The site on this Cro/Cl family transcriptional regulator from Asticcacaulis poses a mixed chemical problem. Its helices and loops set charged side chains beside hydrophobic groups and exposed backbone, so a binder must cover nonpolar surface without stranding polar atoms. The binder here is a 122-residue nanobody, numbered sequentially along its chain rather than by an antibody scheme. All structures and binding outcomes are computed and await experimental testing.

Target: MAYDETTPNPVDLHVGLRVRARRKSLGLSQDALAKSIGLTFQQVQKYERGANRISASMLWAIGKALDVPVVYFFSGYAEGDAQVFGEPSAEQSIGSFLTSAEGQELAASFPRIRGPRQRRKILELVKAMAEDAE

Starting nanobody: QVQLVESGGGLVQAGASLRLSCAASGSISIDPNSAMGWYRQAPGKQRELVAAIILYNDETNYADSVKGRFTISRDRAKNMVYLQMNSLKPEDTAVYYCNFELVLGGILFNSWGQGTQVTVSS

Each design makes two changes to the nanobody and is compared with the baseline, the best design up to that point.

## Design 1

p.Ile54Leu alters a CDR2 residue resting on target Ser25, and p.Leu108Tyr a CDR3 residue resting on target Tyr72. Of the two, baseline and variant, the baseline is predicted to be the far better binder. The variant cannot be placed reliably on the target. The ring may be too bulky, but either change could be responsible.

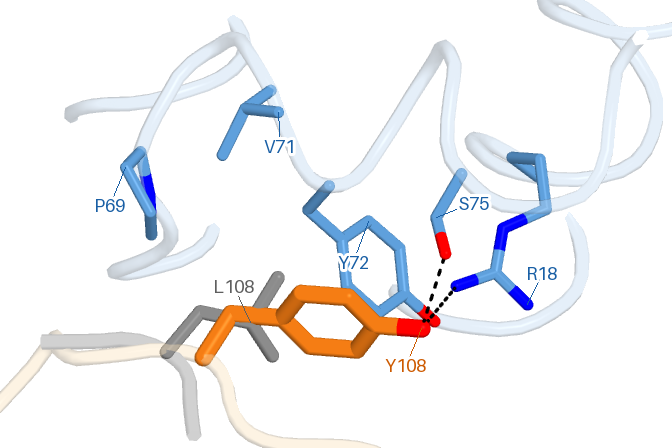
p.Leu108Tyr near target Pro69, Tyr72 and Ser75, with the old side chain gray, the new one orange and target residues blue. Each close-up shows one of several predicted models, with close polar atoms joined by dashes; the text counts only contacts that most of the models share.

## Design 2

p.Ser27Ala affects a CDR1 residue whose backbone hydrogen-bonds to that of target Ala101, while p.Asn110Lys replaces a CDR3 hydrogen-bond partner of target Ser75. Once they are made, the predicted interaction is severely undermined. No dependable binding geometry emerges; a long, charged lysine may fit poorly where a short amide sat.

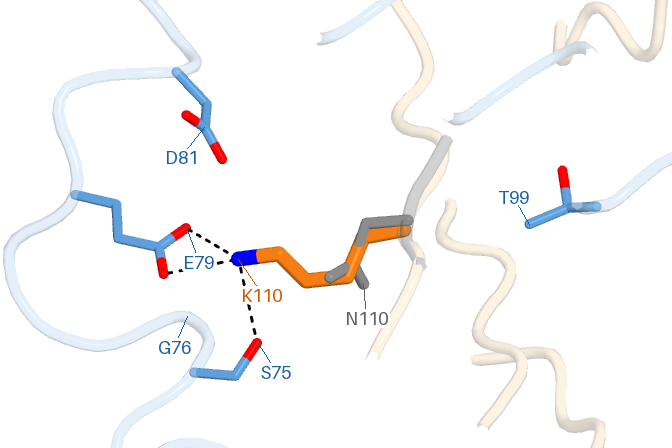
p.Asn110Lys near target Ser75, Glu79 and Asp81.

## Design 3

p.Asn61Gln lengthens a CDR2 residue that hydrogen-bonds to the target's Leu17 backbone and touches its Arg20 and Ala21. p.Glu101Asp shortens the CDR3 acid paired with target Arg18. The variant's predicted grip loosens sharply, and its position is uncertain. Both functional groups survive, which suggests that reach matters at one or both sites.

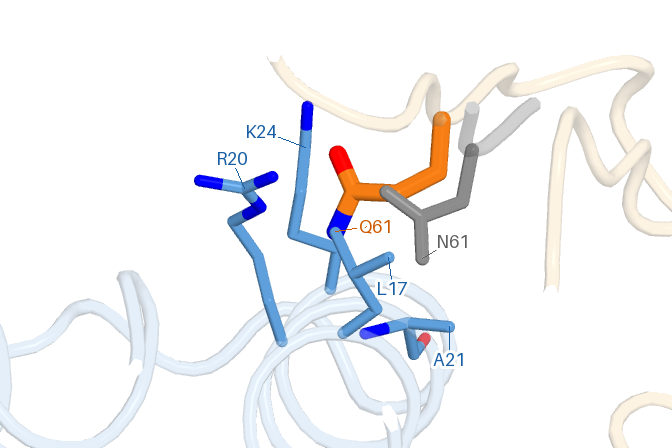
p.Asn61Gln near target Leu17, Arg20 and Ala21.

## Design 4

p.Asn110Val and p.Ser111Gln replace CDR3 residues that hydrogen-bond to target Ser75 and Thr99, respectively. With both in place, the baseline is expected to be roughly matched. Val110 only grazes target Ser75, while Gln111 bonds to the target's Ser96 backbone. Either the original bonds are dispensable or the new one compensates.

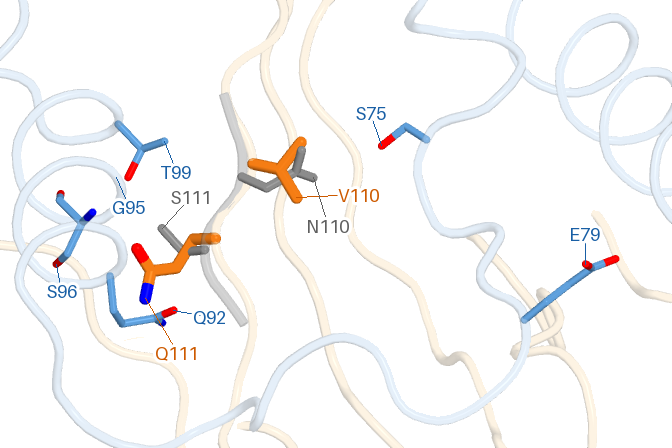
p.Asn110Val and p.Ser111Gln near target Ser75, Ser96 and Thr99.

## Design 5

p.Asn57Ser shortens a CDR2 residue that brushes target Lys24 and Ser25, and p.Leu102Tyr enlarges a CDR3 residue lying against target Thr99 and Gln104. Owing to these changes, the modelled complex weakens. Ser57 has no lasting contact, and Tyr102 keeps only target Gln104. These losses apparently outweigh new packing between binder Glu59 and target Lys24.

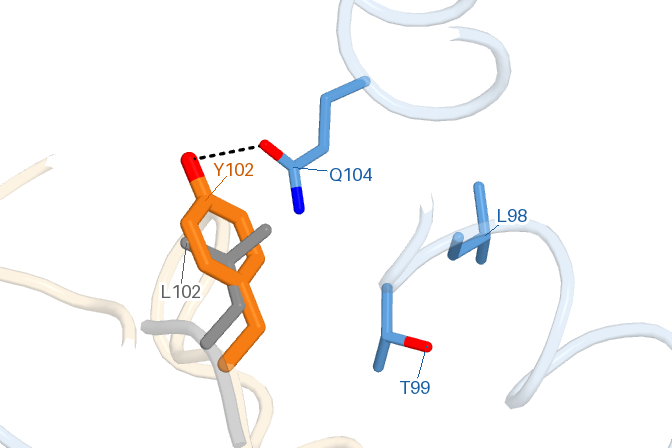
p.Leu102Tyr near target Leu98, Thr99 and Gln104.

## Design 6

p.Leu102Tyr, at the residue spanning target Thr99 and Gln104, now accompanies p.Ser27Thr, at the backbone link to target Ala101. Of the two designs, the baseline is the better predicted binder. Thr27 loses that link, and Tyr102 keeps only target Thr99. In both pairings tyrosine holds just one of leucine's partners, suggesting a poorer fit.

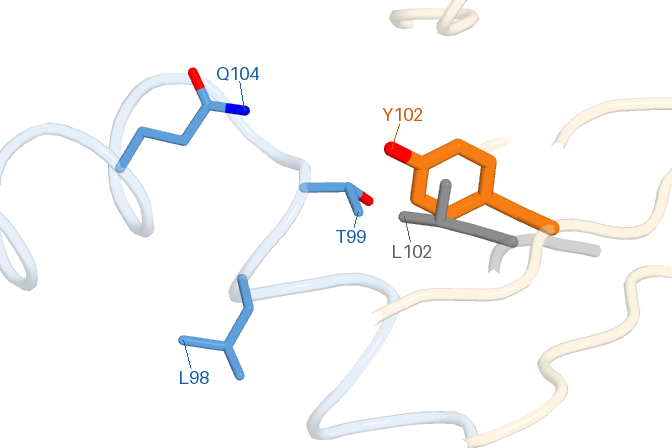
p.Leu102Tyr, from the design with p.Ser27Thr, near target Thr99 and Gln104.

## Design 7

In CDR3, p.Gly106Leu adds a side chain where glycine skims target Pro69, and p.Leu108Ile reshapes the residue on target Tyr72. Once both are made, the predicted interaction is strengthened, and they enter the baseline. Ile108 packs against target Pro69, Tyr72 and Ser75, whereas Leu106 makes only glancing contact. Elsewhere, binder Leu104 meets target Leu98, and binder Asp64 forms a salt bridge with target Arg49. Isoleucine's branching near the backbone may suit this largely nonpolar patch, although neither change is tested alone.

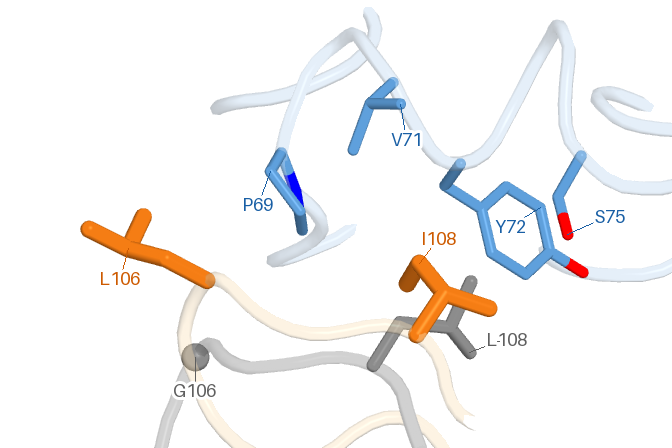
p.Gly106Leu and p.Leu108Ile near target Pro69, Val71, Tyr72 and Ser75.

## Design 8

p.Glu59Arg reverses the charge of a CDR2 residue against target Lys24, and p.Phe100Tyr adds a hydroxyl to a CDR3 ring on target Thr99. The variant's predicted grip loosens. Arg59 shifts to target Ser25 and Gly27, plausibly repelled by the lysine. Tyr100 loses steady contact, and binder Arg47 loses its backbone bond to target Ala78.

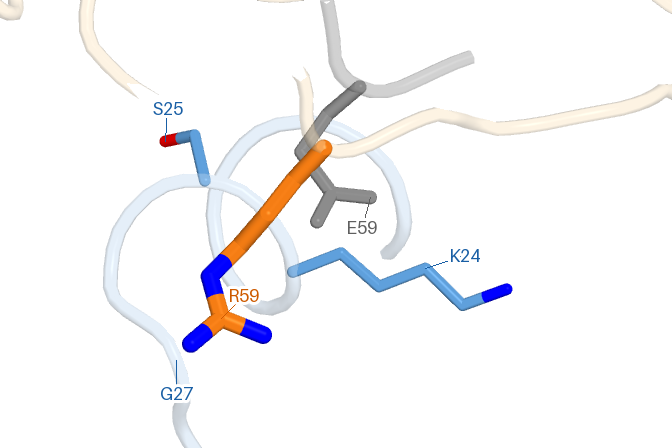
p.Glu59Arg near target Lys24, Ser25 and Gly27.

## Design 9

p.Ile28Met alters a CDR1 residue that grazes target Thr99, and p.Asn57His one in light contact with target Lys24 and Ser25. If these go ahead, the baseline is expected to remain the better binder. His57 gains a hydrogen bond to the target's Ser25 backbone, but Met28 disengages and the salt bridge to target Arg49 disappears. The local gain may be outweighed by that distant loss.

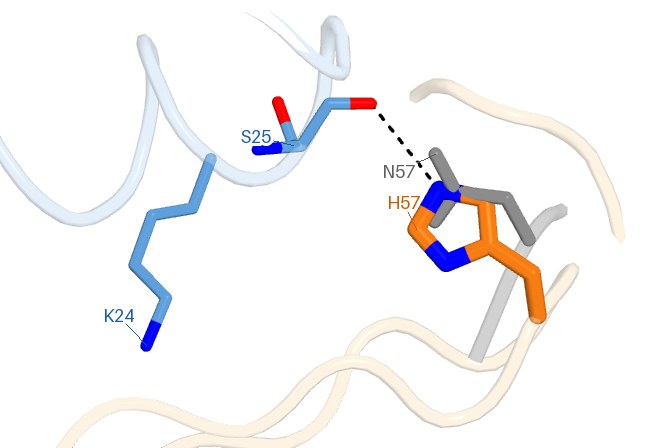
p.Asn57His near target Lys24 and Ser25.

## Design 10

p.Asn61Trp replaces the amide against target Leu17, Arg20 and Ala21, and p.Leu104Phe the CDR3 leucine on target Leu98. Owing to this pair, the modelled complex weakens drastically, with no trustworthy arrangement. Together with the glutamine result, this suggests little room at binder position 61, though the phenylalanine may contribute.

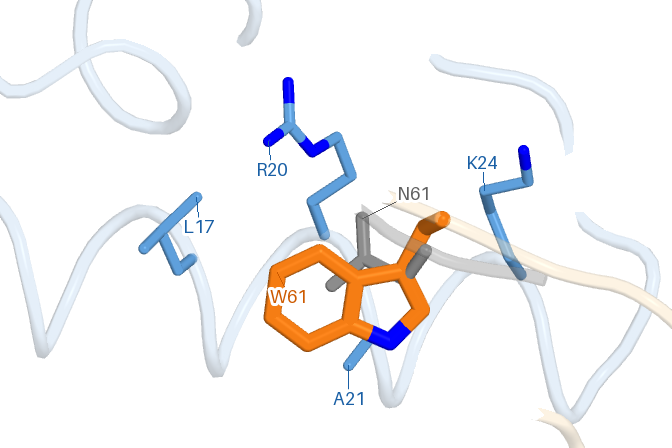
p.Asn61Trp near target Leu17, Arg20, Ala21 and Lys24.

## Design 11

In CDR1, p.Ser27Tyr replaces a serine now skimming target Thr99 and Ser100, and p.Ser29Gly one skimming target Gln104. Between baseline and variant, the prediction favors the baseline. Tyr27 reaches target Gln104, while Gly29 makes no persistent contact. These small shifts do not readily explain the decline.

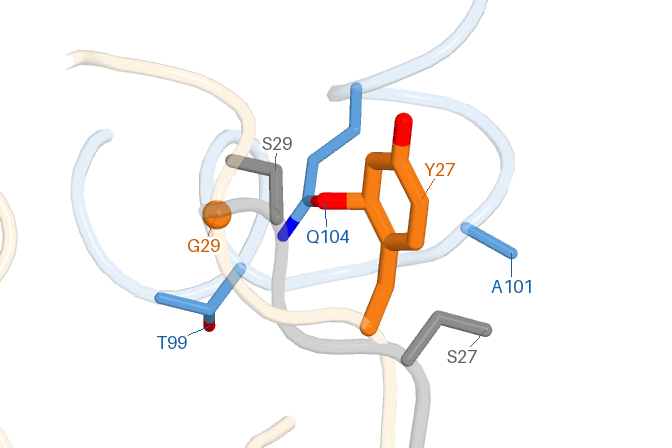
p.Ser27Tyr and p.Ser29Gly near target Thr99, Ala101 and Gln104.

## Design 12

p.Pro32Lys replaces a CDR1 proline that brushes target Arg22 and Ser25, and p.Asn61Ser shrinks the residue against target Leu17, Arg20 and Ala21. Once they are made, the computed interaction is strengthened, and both are carried forward. Lys32 packs on target Leu26 and forms a backbone hydrogen bond with target Arg22. Ser61 rests on target Ala21 without the bond to Leu17. A smaller side chain there, or a loop freed from proline's constraint, may let the nanobody settle closer.

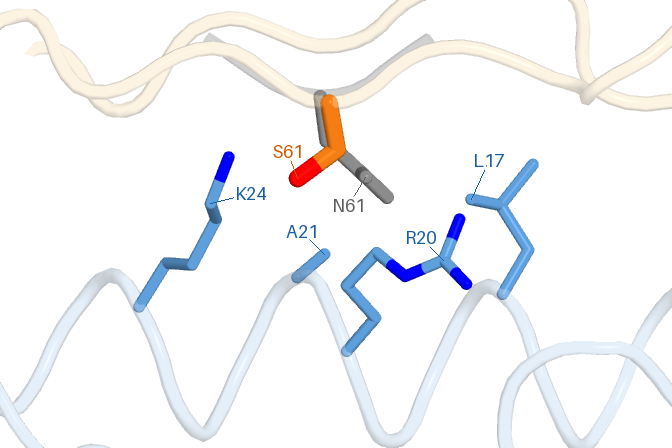
p.Asn61Ser near target Leu17, Arg20 and Ala21.

## Design 13

p.Ile54Asn makes the residue on target Ser25 polar, and p.Ile108Tyr replaces the one spanning target Pro69, Tyr72 and Ser75. The variant's modelled grip loosens. Asn54 keeps its contact, while Tyr108 hydrogen-bonds to target Arg18 and Ser75 but leaves Pro69. The added bonds may not repay the loss of close nonpolar packing.

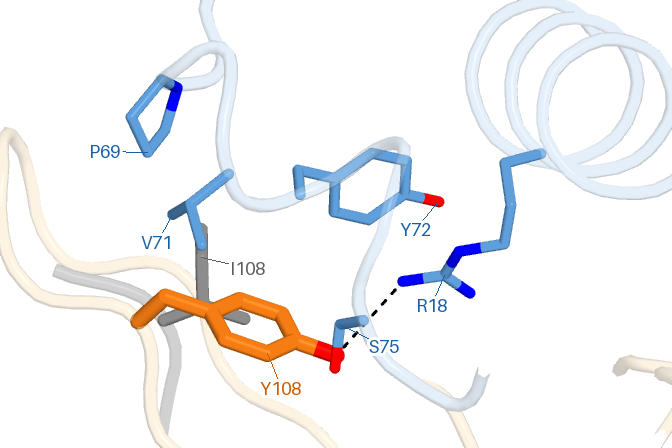
p.Ile108Tyr near target Arg18, Pro69, Tyr72 and Ser75.

## Design 14

p.Ser61Tyr enlarges the residue on target Ala21, and p.Ile108Phe the one on target Pro69, Tyr72 and Ser75. With both installed, the baseline is expected to be much the better binder. The variant finds no credible placement. Crowding is plausible at either site, since every design with an aromatic residue at either has lost ground.

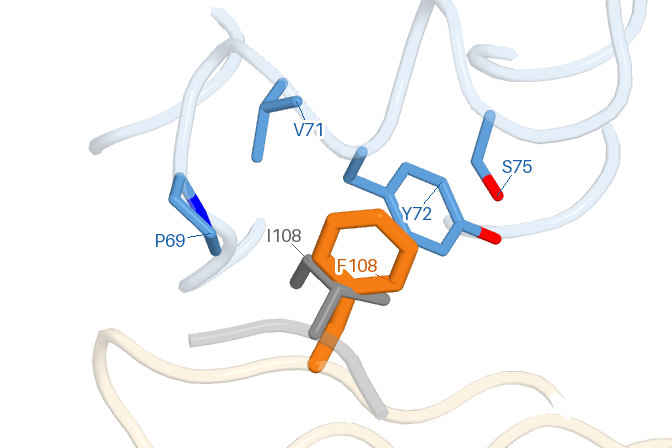
p.Ile108Phe near target Pro69, Val71, Tyr72 and Ser75.

## Design 15

p.Lys32Arg alters the residue contacting target Arg22 and Leu26, and p.Phe109His a CDR3 ring lying on target Gly95 and Leu98. After these changes, the modelled complex stays about as stable, so the baseline stands. Arg32 keeps target Leu26 but loses the backbone bond, and His109 touches target Gly95 and Thr99. Both positions appear to tolerate some variation.

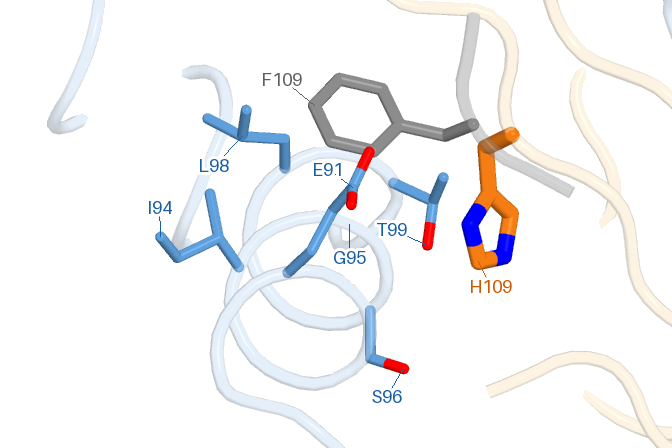
p.Phe109His near target Gly95, Leu98 and Thr99.

## Design 16

p.Ile54Ser trims the residue on target Ser25, and p.Phe109Ile removes the ring from target Gly95 and Leu98. Of the two designs, the variant is the better predicted binder and becomes the baseline. Ser54 still meets target Ser25, and Ile109 keeps target Gly95. Binder Glu59 gains a salt bridge with target Lys24, while binder Asn57 and Tyr97 pack on target Ser25 and Phe85, respectively. The small serine may let CDR2 approach more closely.

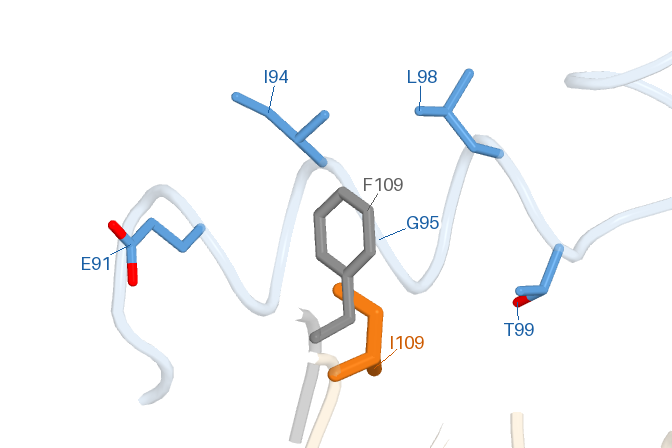
p.Phe109Ile near target Gly95, Leu98 and Thr99.

## Design 17

p.Glu101Tyr removes the acid that pairs with target Arg18 and hydrogen-bonds to target Tyr72. p.Ile108Leu restores the original residue at the patch formed by target Pro69, Tyr72 and Ser75. Once they are made, the predicted interaction is badly undermined. Both new residues pack only on target Tyr72, and the salt bridges to target Arg18 and Lys24 vanish. Lost charge pairing and narrower packing probably both contribute.

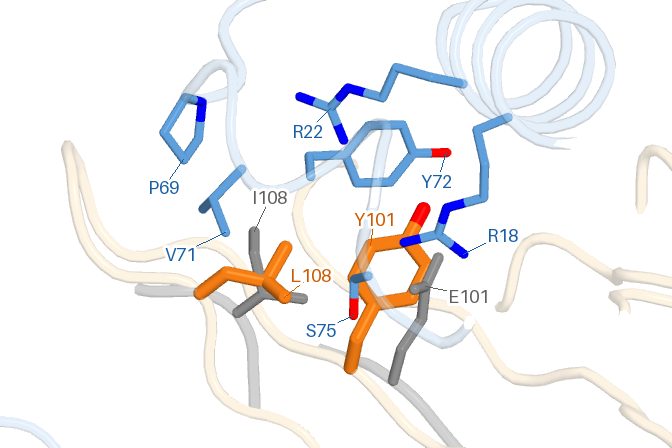
p.Glu101Tyr and p.Ile108Leu near target Arg18, Pro69, Tyr72 and Ser75.

## Design 18

p.Leu104Asn makes the residue on target Leu98 polar, and p.Ile109Phe returns a ring to the position on target Gly95. The predicted grip neither tightens nor loosens appreciably, and the baseline is retained. Asn104 disengages, but Phe109 covers target Leu98 as well as Gly95, perhaps standing in for the missing leucine.

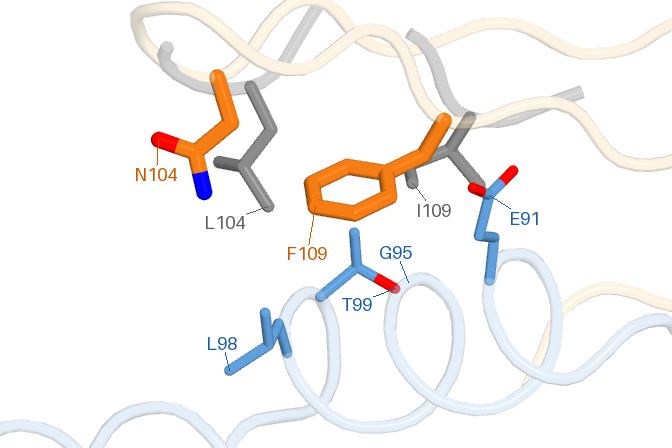
p.Leu104Asn and p.Ile109Phe near target Gly95 and Leu98.

## The resulting nanobody

Design 16 is the best overall, carrying p.Pro32Lys, p.Ile54Ser, p.Asn61Ser, p.Gly106Leu, p.Leu108Ile and p.Phe109Ile. It is predicted to bind far better than the starting nanobody, with a confidently modelled interface.

Final nanobody: QVQLVESGGGLVQAGASLRLSCAASGSISIDKNSAMGWYRQAPGKQRELVAAISLYNDETSYADSVKGRFTISRDRAKNMVYLQMNSLKPEDTAVYYCNFELVLGLIIINSWGQGTQVTVSS

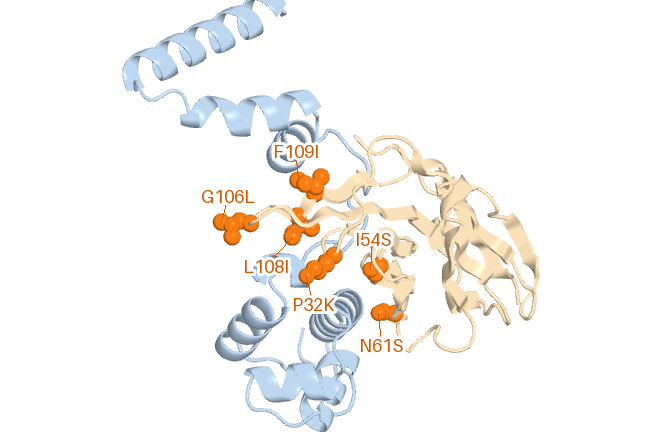
The whole final complex, with the target pale blue, the binder pale orange and side chains that differ from the start as orange spheres.

## What the target wants

Because changes come in pairs, preferences at single positions remain inferences. Along the target helix running from Leu17 to Leu26, the predictions favor small serines at binder positions 54 and 61, with binder Asn57 bonding to exposed backbone and Lys32 or Arg32 resting on target Leu26. They also favor acids facing the target's basic residues: binder Glu101 with Arg18, Glu59 with Lys24 and Asp64 with Arg49.

In CDR3, the predictions favor branched aliphatic residues, notably Ile108 across target Pro69, Tyr72 and Ser75, and Leu102 on target Thr99. Target Leu98 can apparently be covered from binder position 104 or 109. The framework completes the interface, with binder Gln46, Arg47, Tyr97 and Trp112 engaging the target loop from Gly76 to Phe85, although these positions are never varied.

The predictions argue against anything larger than asparagine at binder position 61, aromatic rings at 102 or 108, a positive charge at 59, and shortening or removing the acid at 101. They give no reason to trade a close fit for extra hydrogen bonds.